Reshaping a nanobody against a Rhizobiaceae DUF982 protein

The starting design is a 122-residue nanobody with no well-defined position on its target, a DUF982 domain-containing protein from Rhizobiaceae. Every structure and binding effect here is computed rather than measured, and could be mistaken.

The target sequence is: MSTLVIESDFTVAWKVPVQVRVGRGFVESVRGPEEGLQYLSYRWPVTSGTCYDEARLKCLRALQKRFPCEAARDAFILAAQEARMLAS

The starting nanobody is: QVQLVESGGGSVQAGGSLRLSCAASGSISSFNRVGWYRQAPGKQRELVAAISSGGSTSYADFVKGRFTISRDNAKNTVYLQMNSLKPEDTAVYYCKAMRIPEDSRLSVEFYWGQGTQVTVSS

Folding the sequences together gives this model.
């Protein structure tokens, strides 16, 4: 059975990007849950930990429209803090 | 394993139109999201538009009203129709696909195309 919801313009971007630093690089903006997953998958120094796991799950659910986009941002910030990547 | 091939880029004058195509070597319907990103020289790569497996679309604020993303599952292709092009749209455009394999909360797959250049002259 199709689960068609009324089409709306769901934001895939966070209202305020999260600023991160990968290693000794420049500060980079992470603008939404899909980019967050990209960073968590390929740019993170350690791909484990409670905050890391929650951020991955919540960003995935936000992309599936099963979790609030801005709440996924909160989880991503906590993961960035856990990994010492938060840049402000 | 999965290959994404962009086509349809090129040079146009401001106000012109282009249609980008992203052909997948596998079933495009197996991806949770397929989208277009762009990167201009000296700038961070940014989302332009995305379409979900269920057909929901989203657009960056700067391109809504001018660009339309669509999907043809039979041809395994995602399109980006770009109208009213501006010099600021000059960039390399990349197709990106995301797949979340079943039963894996930590296994997400991202695939990128090689990029296609779009140049809009004034």
């Amino acid at each position: 059975m199709s689960t068609l919801v009324i089409e709306s313009d769901f934001t895939v971007a966070w209202k305020v990007p999260v600023q991160v630093r990968v290693g000794r690089g420049f500060v980079e903006s992470v603008r939404g849950p899909e980019e967050g997953l990209q960073y968590l998958s390929y740019r993170w120094p350690v791909t484990s930990g409670t905050c890391y796991d929650e951020a991955r799950l919540k960003c995935l659910r936000a992309l599936q429209k099963r979790f609030p986009c801005e709440a996924a941002r909160d989880a991503f910030i906590l993961a960035a803090q856990e990994a010492r990547m938060l840049a402000s | 394993q999965v290959q994404l091939v962009e086509s349809g880029g090129g040079s146009v004058q401001a106000g012109g139109s282009l249609r980008l195509s992203c052909a997948a070597s596998g079933s495009i319907s197996s991806f949770n999201r397929v989208g277009w990103y762009r990167q201009a020289p000296g700038k961070q790569r940014e989302l332009v538009a995305a379409i979900s497996s269920g057909g929901s679309t989203s657009y960056a604020d700067f391109v809504k009203g001018r660009f339309t993303i669509s999907r043809d599952n039979a041809k395994n292709t995602v399109y980006l129709q770009m109208n009213s092009l501006k010099p600021e749209d000059t960039a390399v455009y990349y197709c990106k696909a995301m797949r979340i394999p079943e039963d894996s909360r930590l296994s997400v797959e991202f695939y990128w195309g090689q990029g296609t250049q779009v140049t809009v002259s004034s």

Residues are numbered sequentially along each chain, not by an antibody scheme. Mutations are always in the nanobody, and each design is compared with the working design, the best so far.

Does p.Ser56Gly + p.Phe110Tyr bind less or more avidly than the start? Less avidly, by prediction. These mutations loosen the CDR2 backbone and add a hydroxyl in CDR3, but neither design docks convincingly, so contacts offer no explanation.

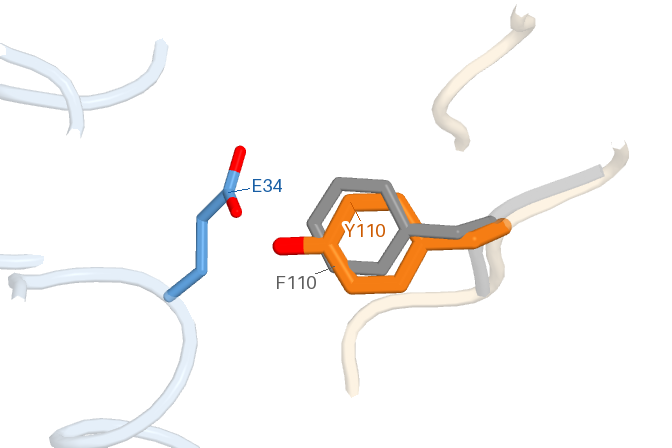
p.Phe110Tyr near target Glu34, with the old binder laid onto the new pose, the old side chain gray, the new orange and target residues blue. These views use one predicted model apiece and draw its polar contacts as dashes; the text counts only contacts that most of the models share.

What happens with p.Ile100Trp + p.Phe110Tyr? Predicted binding deteriorates. CDR3 gains aromatic bulk, yet the nanobody still finds no definite site.

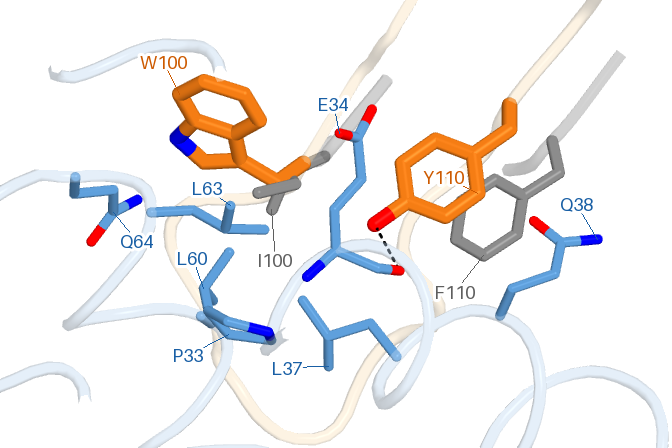
p.Ile100Trp + p.Phe110Tyr with target Glu34, Leu37, Gln38 and Leu60.

Does p.Thr57Asp + p.Phe110Leu favor or disfavor binding? It is predicted to disfavor it. An acid in CDR2 and the loss of a ring in CDR3 leave the placement unresolved.

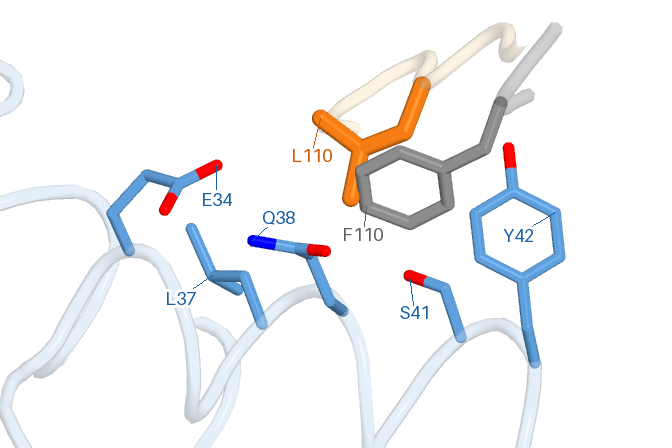
p.Phe110Leu with target Glu34, Leu37, Gln38 and Tyr42.

Would p.Lys96Tyr + p.Glu109Trp improve our hit? No, it is computed to be a lateral change. Trading these CDR3 charges for aromatics yields no reliable pose, so we keep the start.

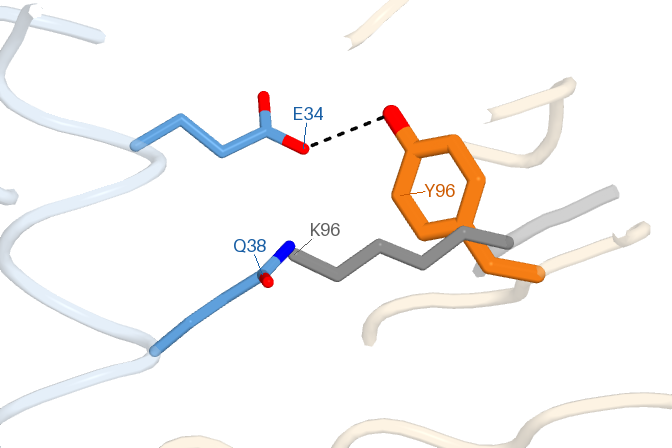
p.Lys96Tyr with target Glu34 and Gln38.

Is p.Ser58Asp + p.Arg105Lys a less or more avid binder? More avid, the prediction says, and a defined pose appears. Asp58 in CDR2 rests against the target's Val12 and forms a salt bridge with its Lys65, while Lys105 in CDR3 only grazes its Leu60. The charge pair may anchor the nanobody, though the mutations are not tested separately. Both enter the working design.

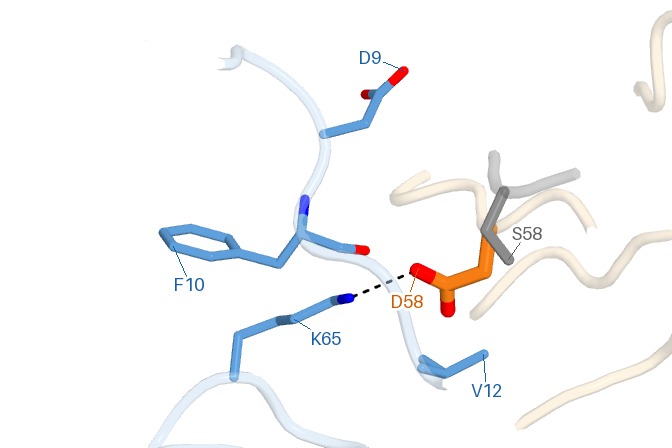
p.Ser58Asp with target Asp9, Phe10, Val12 and Lys65.

How does binding respond to p.Leu106Tyr + p.Phe110Ser? It probably deteriorates sharply, and the pose is lost. In the working design, CDR3's Leu106 lies against the target's Arg56 and Leu57, with a backbone hydrogen bond to Arg56. Phe110 covers the target's helical Glu34, Leu37, Gln38 and Tyr42, with a backbone hydrogen bond to Tyr42. Serine is presumably too small for that surface, and tyrosine may crowd position 106.

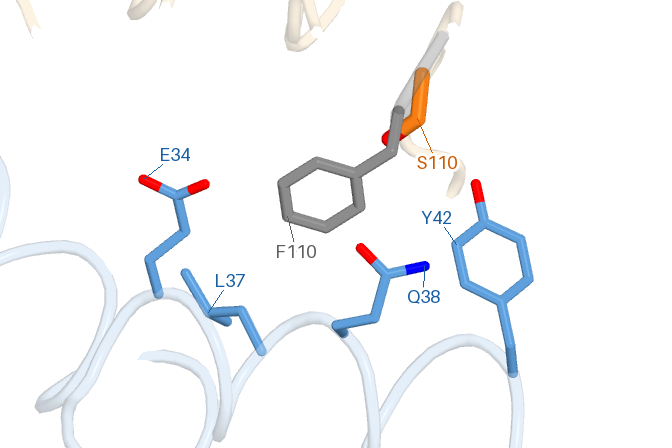
p.Phe110Ser, laid onto the earlier design's pose, with target Glu34, Leu37, Gln38 and Tyr42.

Does p.Arg33Gln + p.Thr57Ser help or hinder binding? It is expected to hinder it greatly, leaving no dependable pose. Arg33 in CDR1 forms a salt bridge with the target's Glu34, which neutral glutamine cannot replace. The nanobody's Thr57 has no lasting contact, making the lost charge the likelier cause.

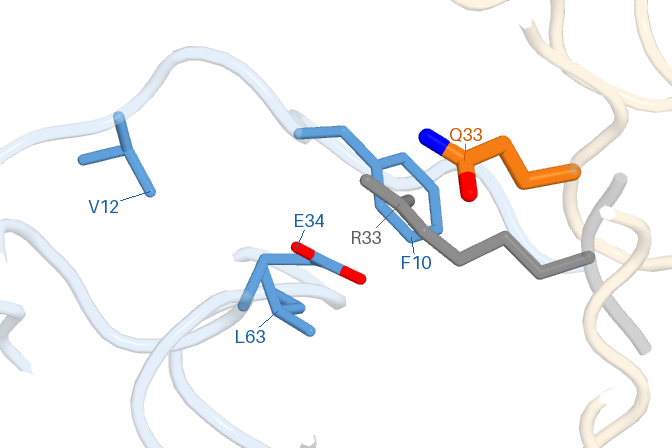
p.Arg33Gln with target Phe10, Val12, Glu34 and Leu63.

Would switching to p.Lys96Arg + p.Glu109Ile be an improvement? No, it is a predicted setback, with uncertain docking. In CDR3, Lys96 pairs with the target's Glu34 and hydrogen-bonds to its Gln38, while Glu109 just brushes its Tyr42. Arginine keeps the charge, so its broader tip may fit poorly, or the isoleucine may be responsible.

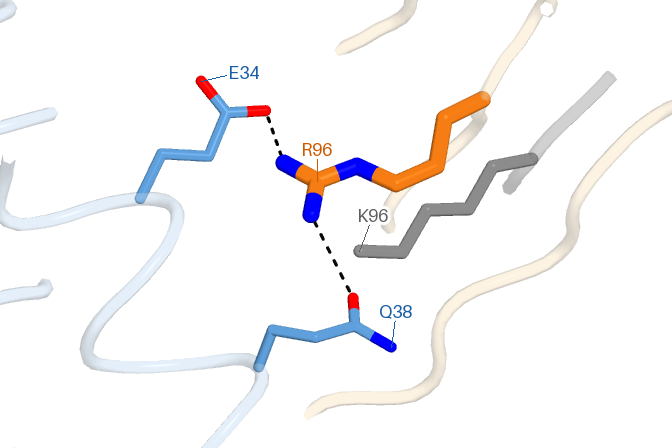
p.Lys96Arg with target Glu34 and Gln38.

Does p.Asp58Phe + p.Phe110Leu bind less or more avidly? Far less avidly in the model, which can no longer place it. Phenylalanine cannot pair with the target's Lys65, and leucine lacks the broad ring that spans the helix from Glu34 to Tyr42. Either loss could matter.

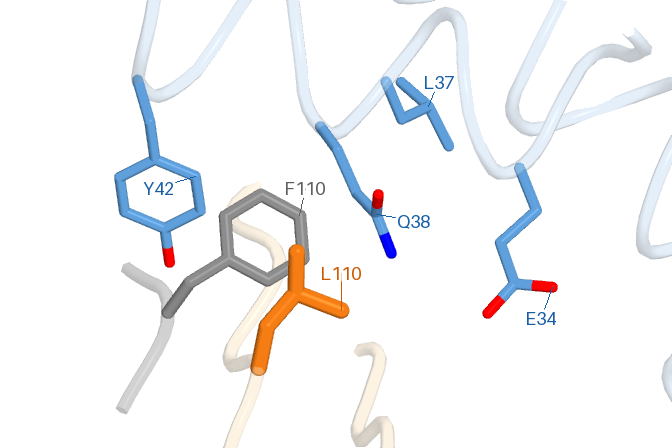
p.Phe110Leu with target Glu34, Leu37, Gln38 and Tyr42.

What happens when the nanobody carries p.Pro101Leu + p.Ser107Asp? Binding probably improves. Position 101 has no steady contact either way, and Asp107, like the serine, only skims the target's Arg56. Elsewhere in CDR3, Lys105 gains a backbone hydrogen bond to Arg56, and Leu106 leaves the target's Leu57. Removing proline may let the loop resettle, and an acid may suit the nearby arginine, but the contacts do not settle it. Both are carried forward.

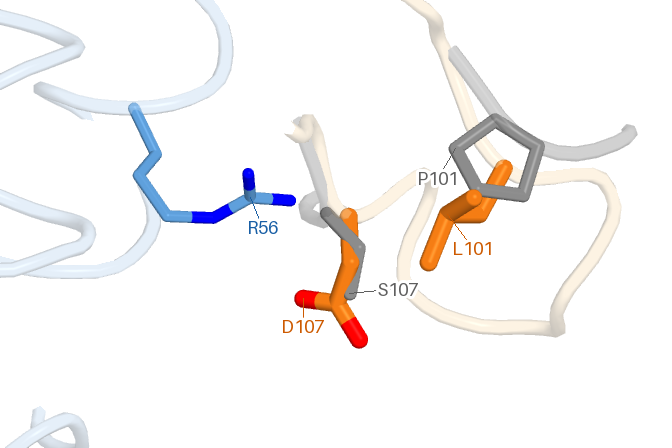
p.Pro101Leu + p.Ser107Asp with target Arg56.

Does p.Asp107Pro + p.Phe110Met favor binding? It strongly disfavors predicted binding, and the pose moves. Pro107 still skims the target's Arg56. Met110 retains the contacts with its Leu37, Gln38 and Tyr42 but loses Glu34, which the nanobody's Met98 now touches. A flexible chain may replace a flat ring poorly, and proline may strain the loop.

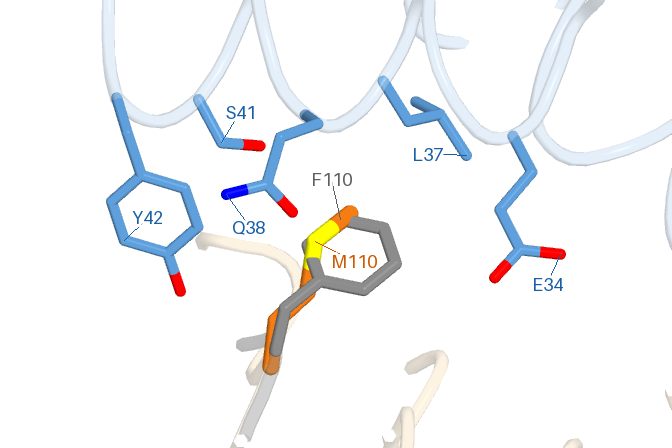
p.Phe110Met with target Glu34, Leu37, Gln38 and Tyr42.

Would p.Leu106Ala improve our hit? Yes, it is a large predicted improvement. Ala106 keeps the backbone hydrogen bond to the target's Arg56 and now nestles against Arg56 and Leu60. The nanobody's Met98 also reaches Leu60, while its Asp103 gains a salt bridge with the target's Arg61 and a hydrogen bond to Gln64. Lys105 gives up its backbone bond to Arg56.

This mutation stands alone, so it earns the credit. The smaller side chain seems to let CDR3 lie closer along the helix, and it joins the working design.

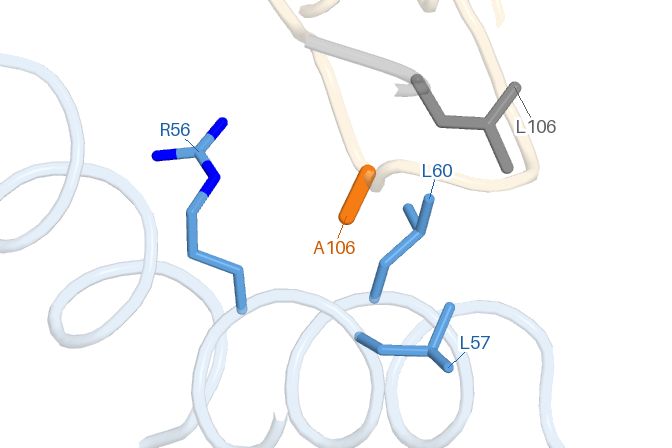
p.Leu106Ala with target Arg56, Leu57 and Leu60.

Is p.Arg33Lys + p.Ile100Thr less or more avid? Much less, by prediction. Lys33 meets the target's Phe10 instead of pairing with Glu34, and Thr100 hardly reaches the Leu60 that isoleucine leans on. The nanobody's framework Tyr37 also loses its packing against Glu34, and Asp58 parts from the target's Val12 and Lys65. Positive charge alone may not be enough at 33, though the thinner contact at 100 could also contribute.

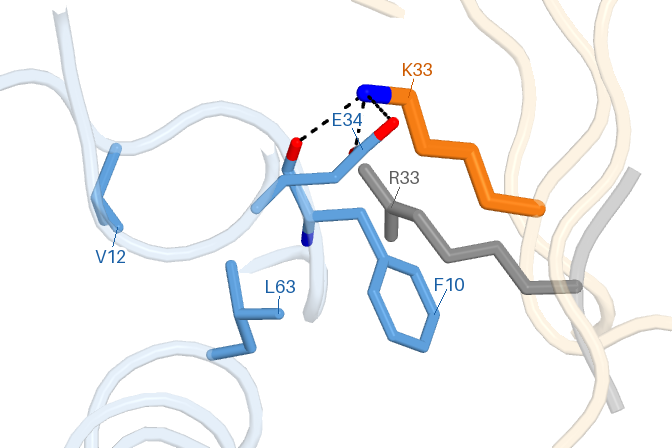
p.Arg33Lys with target Phe10, Val12, Glu34 and Leu63.

What does p.Val34Met + p.Asp58Asn do to binding? It probably weakens it. The nanobody's position 34 makes no steady contact before or after. Asn58 stays against the target's Val12 but loses the Lys65 salt bridge, suggesting that charge matters here beyond shape. Meanwhile, the nanobody's Met98 leaves the target's Leu60, and its Gln44 meets the target's Glu28.

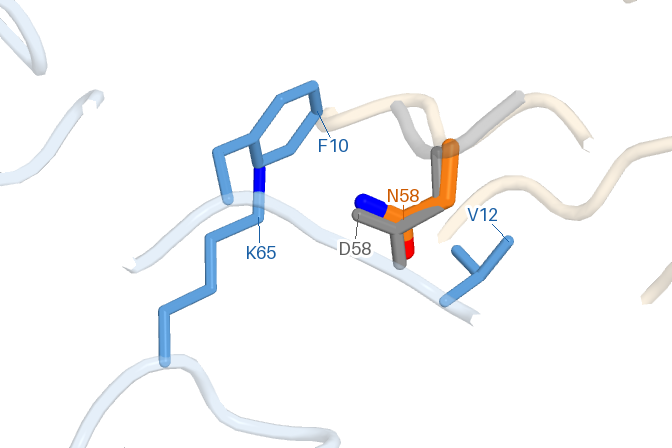
p.Asp58Asn with target Phe10, Val12 and Lys65.

Does p.Ile100Ser + p.Phe110Ile favor or disfavor binding? It heavily disfavors it in the model, and no clear pose remains. Serine removes hydrophobic bulk from the target's Leu60, while branched isoleucine probably covers the Leu37 and Tyr42 surface less well than a ring.

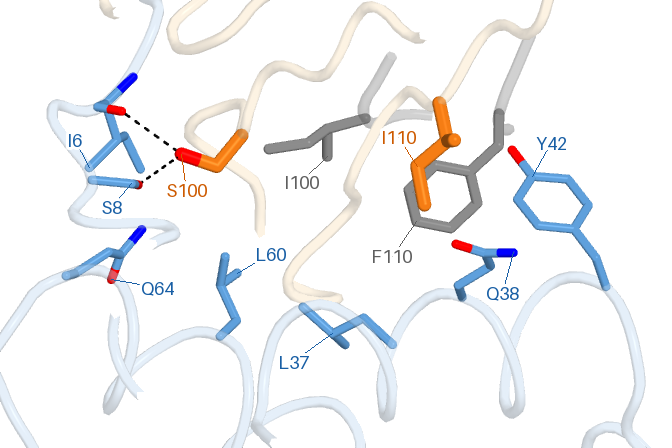
p.Ile100Ser + p.Phe110Ile with target Leu37, Gln38, Tyr42 and Leu60.

Would p.Arg33Met + p.Ser56His be a step forward? No, it is a major predicted setback. Uncharged Met33 trades the target's Glu34 for Phe10. In CDR2, Ser56 grazes the target's Lys65, and histidine adds only glancing contacts with Glu7 and Ser8. The nanobody's Asp58 leaves Val12 and Lys65 and ends up near the target's Asp9, a like charge. Losing the arginine may let this edge of the interface slip.

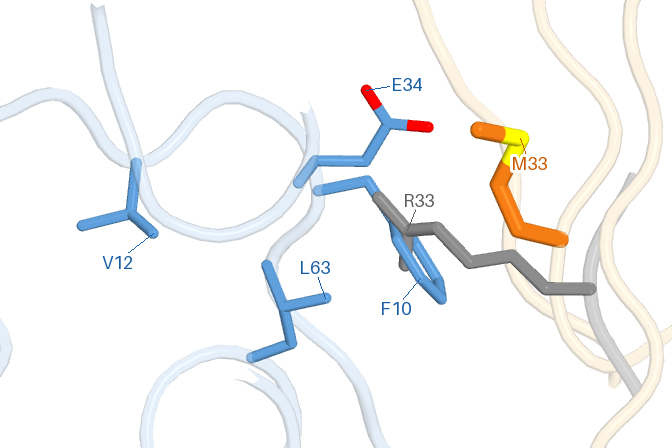
p.Arg33Met with target Phe10, Val12, Glu34 and Leu63.

Does p.Ser29Phe bind less or more avidly? About equally, by prediction. Neither side chain at this CDR1 position holds a contact with the target, so the ring apparently adds nothing, and serine stays.

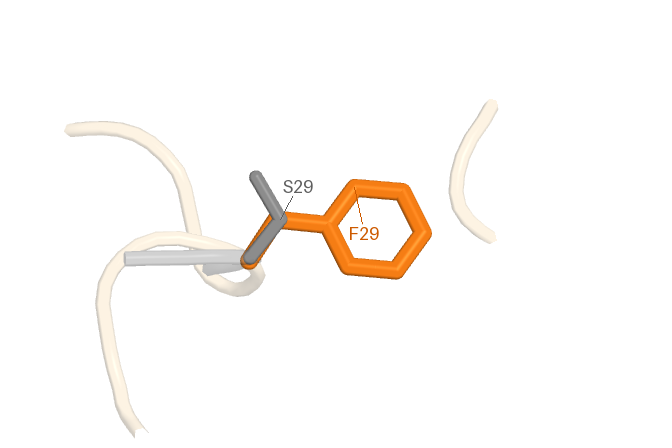
p.Ser29Phe, with no target residue near enough to draw.

What happens with p.Asp107Ser + p.Phe110Trp? Predicted binding falls steeply, and the docking becomes unreliable. Serine removes the acid beside the target's Arg56, and tryptophan may be too large where phenylalanine sits on the helix. An earlier design docks with Ser107, which casts more suspicion on tryptophan.

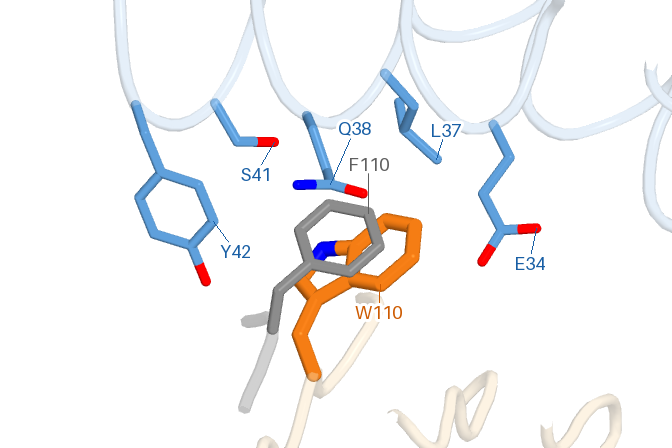
p.Phe110Trp with target Glu34, Leu37, Gln38 and Tyr42.

Does p.Arg33His + p.Phe110Tyr favor or disfavor binding? It is computed to disfavor it strongly, with no settled pose. Shorter, mostly neutral histidine is a poor stand-in for arginine opposite the target's Glu34, and tyrosine adds a hydroxyl that the helix surface may not accommodate. Their effects cannot be separated.

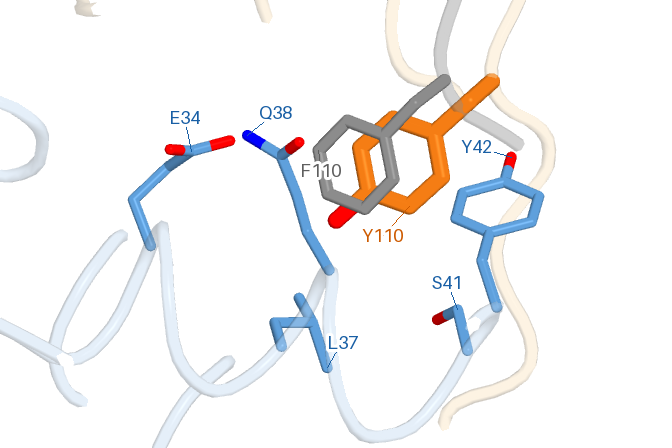
p.Phe110Tyr with target Glu34, Leu37, Gln38 and Tyr42.

The best design overall carries p.Ser58Asp + p.Pro101Leu + p.Arg105Lys + p.Leu106Ala + p.Ser107Asp. It has a well-defined modelled interface and is predicted to bind far better than the start.

Its sequence is: QVQLVESGGGSVQAGGSLRLSCAASGSISSFNRVGWYRQAPGKQRELVAAISSGGSTDYADFVKGRFTISRDNAKNTVYLQMNSLKPEDTAVYYCKAMRILEDSKADVEFYWGQGTQVTVSS

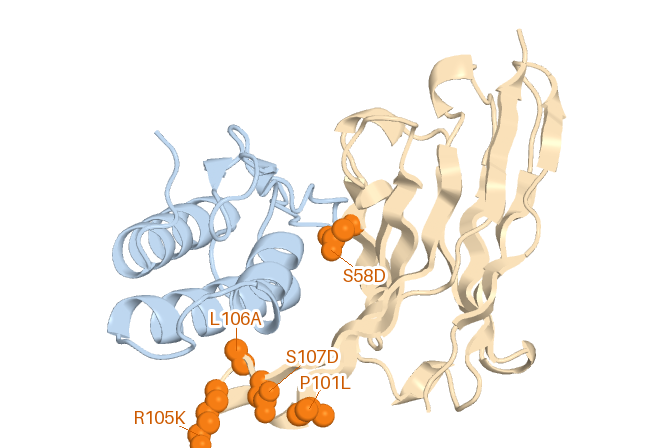
The final complex, with the target pale blue, the nanobody pale orange and side chains that differ from the start as orange spheres.

The predictions favor a binder that combines charge pairs with close hydrophobic packing on this target's helices. The target's Glu34 is met by the nanobody's Arg33 and Lys96, with a hydrogen bond from Tyr37. The target's basic residues favor acids, with Asp58 facing Lys65 and Asp103 facing Arg61. Between them, the nanobody's Met98, Ile100 and Val108 supply nonpolar side chains around the target's Leu37, Leu60 and Leu63, and Phe110 lays its ring across the helix from Glu34 to Tyr42. Position 106 does best small, tucked against the target's Arg56 and Leu60.

The predictions discourage bulk at 106, neutralizing Asp58, small polar residues at 100, and replacing Arg33, Lys96 or Phe110, even with close relatives. Only the preference for alanine over leucine at 106 is tested in isolation, so the other cautions are inferences from paired mutations.